# Side-chain swaps in a nanobody designed against the cnrN C2 domain

The target was the C2 tensin-type domain of the phosphatidylinositol 3,4,5-trisphosphate 3-phosphatase cnrN from Dictyostelium discoideum.

Target sequence: EFVLTFRSIELGPLTKDQANSLSFEIFEHAKEPILNFASSSNSIQIVPINNDNSESNNNNNNNNNNNNNNNNQQQQLYKIIILIQKKVQNDVLIRVYRGDTGKGKGKMKKQIFHLIFNIAFVNLDQCLFGMNEFDHFKSSKKYDPNLQMECRFQNN

Starting nanobody (numbered sequentially, not by an antibody scheme): ELQLVESGGGLVQAGGSLTVSCAASGRPISDFAMAWSRQAPGKERELVAGIRKSGRTSYADTVKGRFTISRDNAKNTLYLQMNSLKPEDTAMYYCAAGGLIGDDPGQLKTYWGQGTQVTVSG

All structures and binding outcomes described here were computed rather than measured.

## 1. Arg56 to Phe

Swapping Arg56 to Phe in the binder's CDR2 left predicted binding as poor as at the start. Neither design could be placed reliably on the target, so contacts offered no explanation. The starting design remained the incumbent.

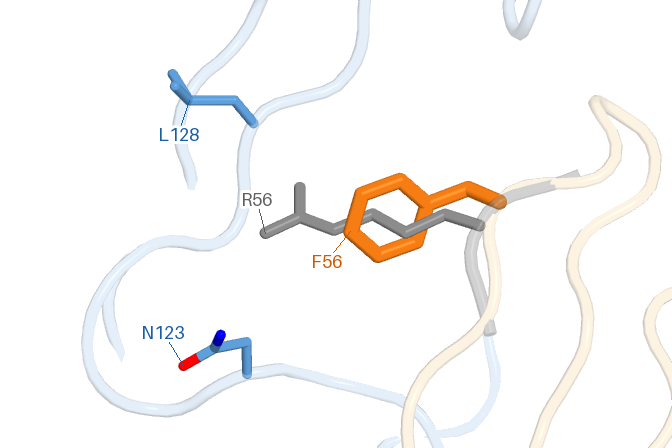
Arg56 to Phe, with the old side chain in gray, the new one in orange, and target Asn123 and Leu128 in blue. The close-ups each come from a single predicted structure, whose polar contacts are dashed; only those that persist from model to model count as bonds in the text.

## 2. Leu108 to Lys and Thr110 to Arg

With Leu108 to Lys and Thr110 to Arg in CDR3, the nanobody was no more likely to bind, by the model. The added positive charge produced no well-defined complex, and both swaps were dropped.

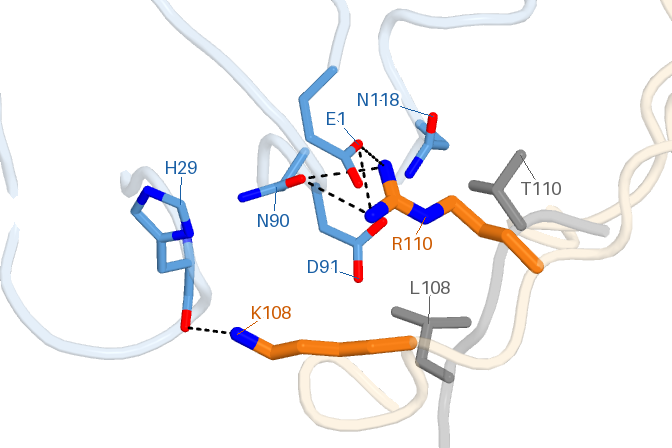
Leu108 to Lys and Thr110 to Arg near target Glu1, His29, Asn90, Asp91 and Asn118, with the old binder overlaid on the new pose.

## 3. Arg56 to Gln and Leu100 to Glu

Pairing Arg56 to Gln in CDR2 with Leu100 to Glu in CDR3 left predicted affinity equally low. The binder's placement was still too uncertain to interpret, and the incumbent stood.

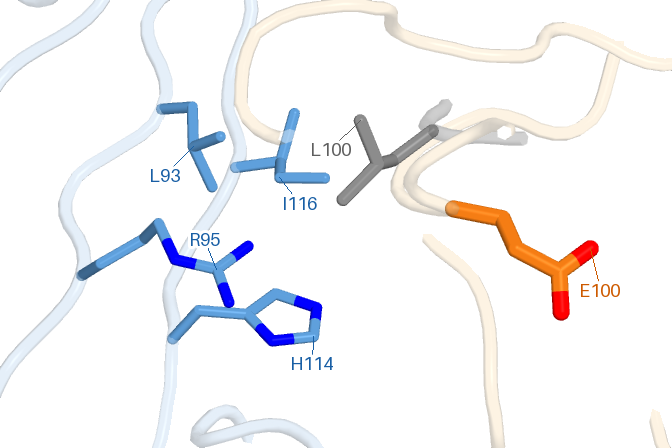
Leu100 to Glu with target Leu93, Arg95, His114 and Ile116.

## 4. Lys53 to Asn and Gly98 to Leu

Lys53 to Asn in CDR2 and Gly98 to Leu in CDR3 were together predicted to strengthen binding greatly. A defined complex emerged, in which Asn53 hydrogen-bonded to target Asp135 and Leu98 rested against target Asp91 and Ile116. Leucine offers a nonpolar surface that glycine lacks and may have anchored the loop, although neither swap was tested alone. This variant became the incumbent.

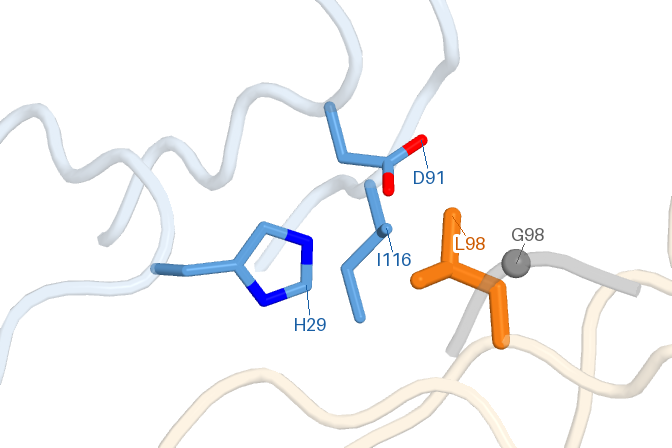
Gly98 to Leu with target His29, Asp91 and Ile116.

## 5. Ala33 to Ile

The CDR1 swap Ala33 to Ile was predicted to be advantageous. Alanine had made no consistent contact, whereas isoleucine reached target Ile116, the residue already met by binder Leu98. Fuller burial of that hydrophobic side chain probably outweighed the loss of packing between binder Ser54 and target Glu133. A close approach of like charges, binder Glu44 and target Glu1, also disappeared. The swap was carried forward.

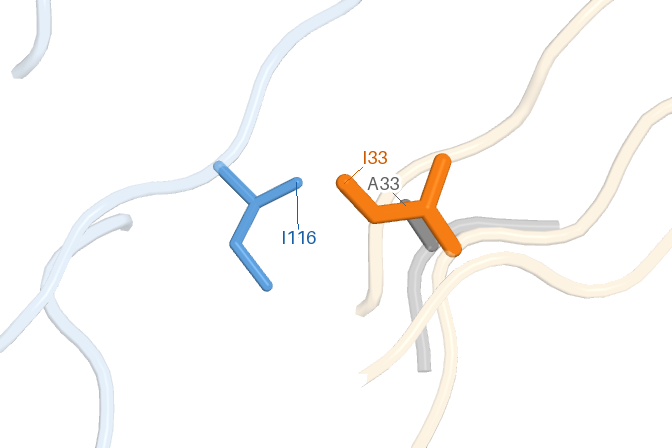
Ala33 to Ile beside target Ile116.

## 6. Ser58 to Ala

Predicted affinity was essentially unchanged by Ser58 to Ala in CDR2. Both side chains lay against target Phe121, suggesting that this aromatic contact did not need the hydroxyl. Several CDR3 hydrogen bonds rearranged without net benefit, and serine was retained.

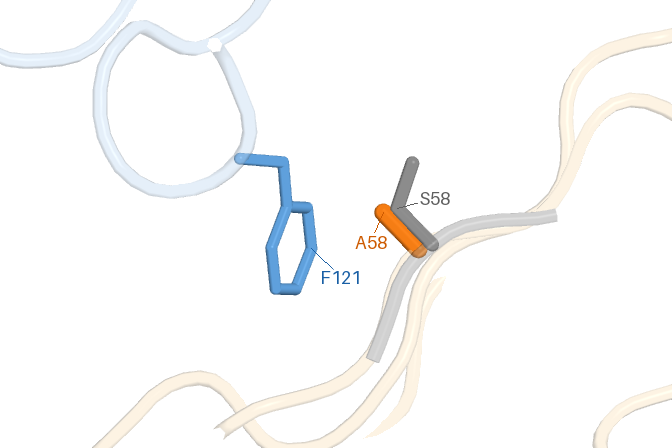
Ser58 to Ala beside target Phe121.

## 7. Arg56 to Phe and Ile101 to Ser

Combining Arg56 to Phe with the CDR3 swap Ile101 to Ser was predicted to weaken binding slightly. On the target, Arg56 had formed a salt bridge with Glu133, hydrogen-bonded to the Leu128 backbone and leaned on Phe129. Phenylalanine, which has no charge or side-chain donor, only grazed Glu133. Binder position 101 had no stable contact in either form, so the missing arginine seemed the likelier cause. Neither swap was kept.

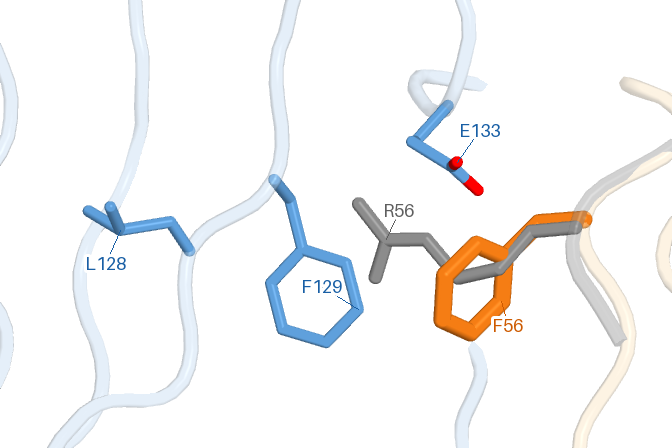
Arg56 to Phe with target Leu128, Phe129 and Glu133.

## 8. Arg56 to Ile and Gly106 to Ile

Predicted affinity was far lower with Arg56 to Ile and, in CDR3, Gly106 to Ile. Ile56 touched target Glu133 but could not replace arginine's salt bridge or hydrogen bond. Ile106 met target Phe27, Leu93 and Arg95, yet the backbone hydrogen bond from Gly106 to that arginine was gone. Since removing Arg56 had cost little in variant 7, a branched side chain at 106 may have distorted the loop, though the effects were not separated. The incumbent was unchanged.

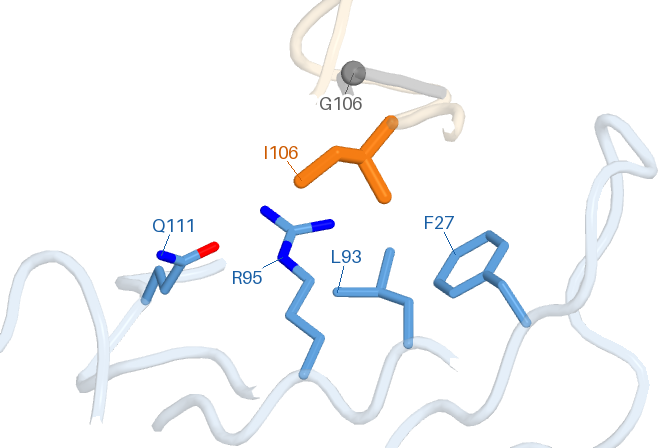
Gly106 to Ile with target Phe27, Leu93, Arg95 and Gln111.

## 9. Gly106 to Tyr and Gln107 to Ser

The variant bearing Gly106 to Tyr and Gln107 to Ser was less likely to bind, by the model. Tyrosine spread across target Glu25, Phe27, Arg95 and Tyr97, hydrogen-bonding to Glu25 and Tyr97 in place of the backbone bond to Arg95. The shorter Ser107 gave up glutamine's hydrogen bond to the target His29 backbone and its contact with Ala30 and Lys31. Binder Leu108 also parted from target Glu28 and Leu93. The new contacts apparently did not repay these losses, and the variant was set aside.

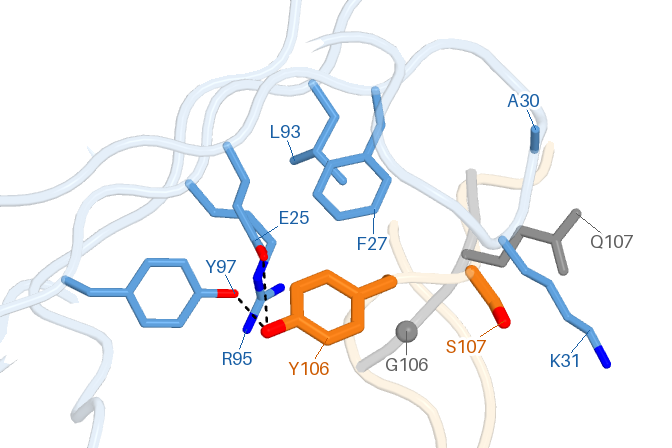
Gly106 to Tyr and Gln107 to Ser with target Glu25, Phe27, Ala30, Lys31, Leu93, Arg95 and Tyr97.

## 10. Ser58 to Ile and Gly106 to Tyr

Together, Ser58 to Ile and Gly106 to Tyr were predicted to be damaging. Ile58 preserved the contact with target Phe121, and Tyr106 kept the backbone bond to target Arg95 while lying against it, so the swapped residues' contacts did not explain the result. Their bulk may have displaced neighbors: binder Leu47, Arg52 and Gln107 lost interactions with target Asn118, Phe129 and His29, respectively. Both swaps were discarded.

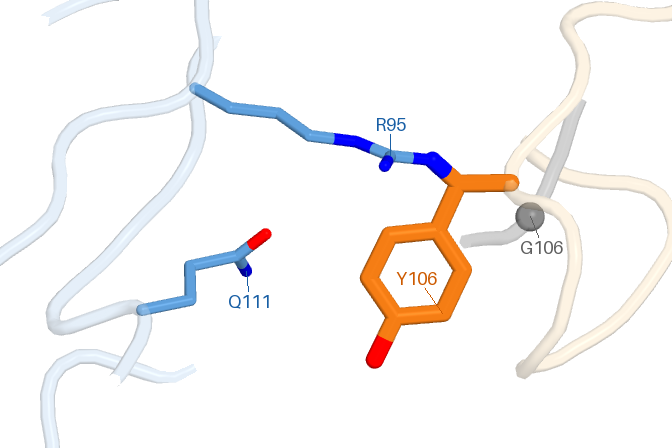
Gly106 to Tyr with target Arg95 and Gln111.

## 11. Ser54 to Tyr

Ser54 to Tyr in CDR2 was predicted to be tolerated, without gain. Serine's hydrogen bond to target Glu133 gave way to packing against the helical target residues Asn132 and Glu133, plausibly an even trade. The incumbent kept its serine.

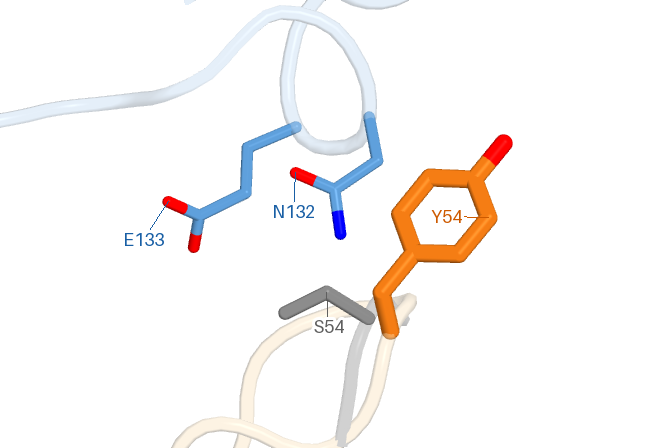
Ser54 to Tyr with target Asn132 and Glu133.

## 12. Arg52 to Met and Tyr59 to Val

The CDR2 swaps Arg52 to Met and Tyr59 to Val lowered predicted affinity. Methionine maintained arginine's contact with target Phe129, but not its salt bridge to Glu133 or hydrogen bond to the Ile116 backbone. Binder position 59 only brushed target Phe121 before and after. Losing the polar interactions was therefore the more plausible cause, although some CDR3 packing also vanished. Neither swap was adopted.

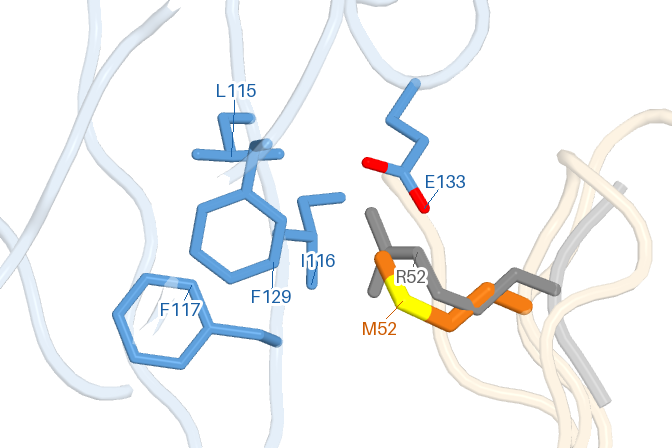
Arg52 to Met with target Leu115, Ile116, Phe117, Phe129 and Glu133.

## 13. Pro105 to Asp and Leu108 to Ile

With Pro105 to Asp and Leu108 to Ile in CDR3, the nanobody was about as likely to bind, by the model. Position 105 stayed at the fringe of target Arg95. Ile108 still lay against target His29, Asp91, Leu93 and Ile116, though it lost the contact with Glu28 and the backbone bond to His29. Binder Thr110 gained a hydrogen bond to target Asp91, perhaps compensating. The incumbent was retained.

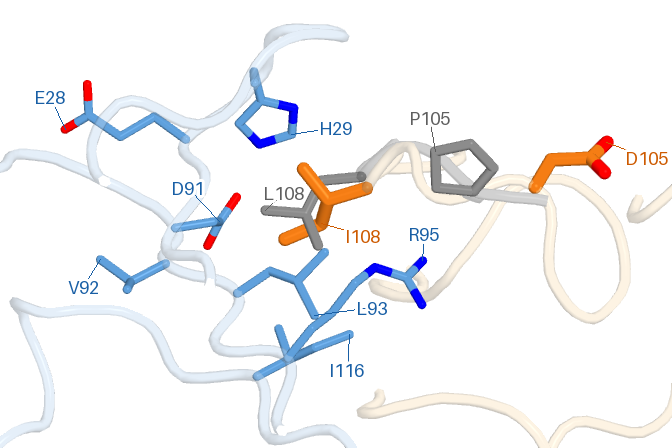
Leu108 to Ile and Pro105 to Asp with target Glu28, His29, Asp91, Val92, Leu93, Arg95 and Ile116.

## 14. Pro105 to Asp and Gln107 to Asp

Pro105 to Asp with Gln107 to Asp was predicted to be roughly neutral. Asp105 only skimmed target Arg95 and Gln111. Asp107 held on to target Lys31 but lost Ala30 and the hydrogen bond to His29. New hydrogen bonds from binder Asp104 to target Arg95, Gln111 and His136 may have balanced this. The pair was not carried forward.

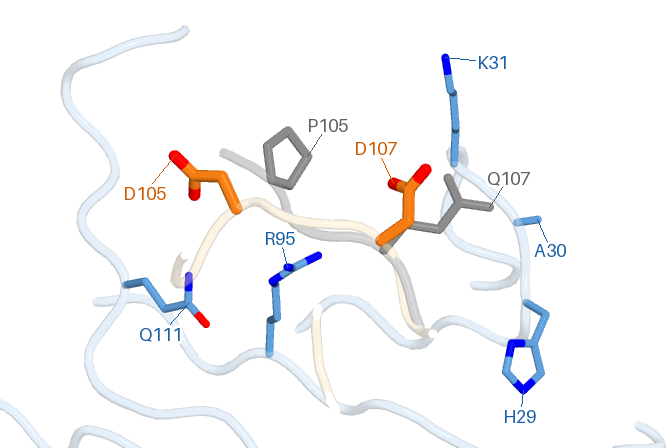
Gln107 to Asp and Pro105 to Asp with target His29, Ala30, Lys31, Arg95 and Gln111.

## 15. Pro105 to Ser and Gln107 to Glu

After Pro105 to Ser and Gln107 to Glu, predicted affinity was slightly higher. Ser105, like proline, scarcely met target Arg95. Glu107 lost the hydrogen bond to target His29 but, being longer than aspartate, reached both Ala30 and Lys31, placing negative charge near the lysine. Binder Asp104 gained a backbone hydrogen bond to target Arg95 and a salt bridge with target Lys138. Removing proline may have let the loop resettle, though it had brought no net gain in variants 13 and 14. Both swaps were kept.

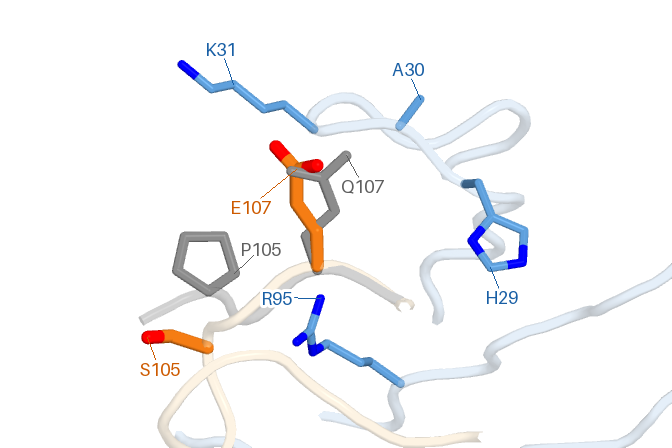
Gln107 to Glu and Pro105 to Ser with target His29, Ala30, Lys31 and Arg95.

## Final design and target preferences

Variant 15 was the best overall, carrying Ala33 to Ile, Lys53 to Asn, Gly98 to Leu, Pro105 to Ser and Gln107 to Glu. Its interface was modelled with confidence, and its predicted affinity was far higher than the starting design's.

Final sequence: ELQLVESGGGLVQAGGSLTVSCAASGRPISDFIMAWSRQAPGKERELVAGIRNSGRTSYADTVKGRFTISRDNAKNTLYLQMNSLKPEDTAMYYCAALGLIGDDSGELKTYWGQGTQVTVSG

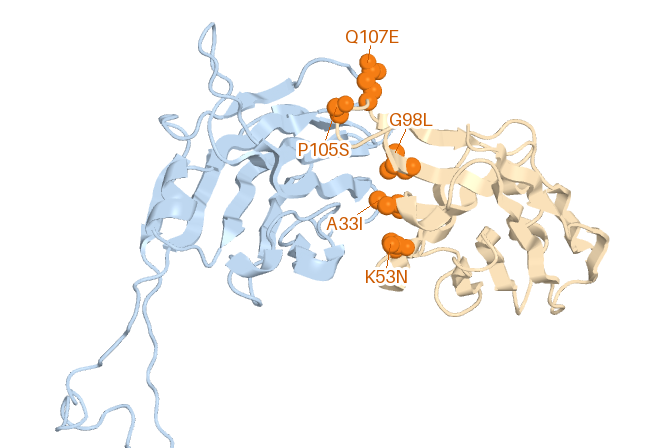
The final complex, with the target in pale blue, the binder in pale orange and the swapped side chains as orange spheres.

The predictions favored aliphatic side chains at binder positions 33, 98, 100 and 108, gathered around target Ile116, with the last two also covering Leu93. In CDR2, they favored arginines at 52 and 56, each pairing with target Glu133, resting on Phe129 and bonding to the target backbone. Serine or alanine suited position 58, which joined framework Leu47 against target Phe121, and position 54 accepted serine or tyrosine. Binder Asn53 had no steady final contact, leaving its role uncertain.

In CDR3, the preferred arrangement placed Asp104 by target His136 and Lys138, Gly106 by target Arg95, and glutamate or glutamine at 107 against target Ala30 and Lys31. The predictions argued against nonpolar replacements for either CDR2 arginine and against bulky residues at 106, even those that added contacts, although both cautions rested on paired swaps.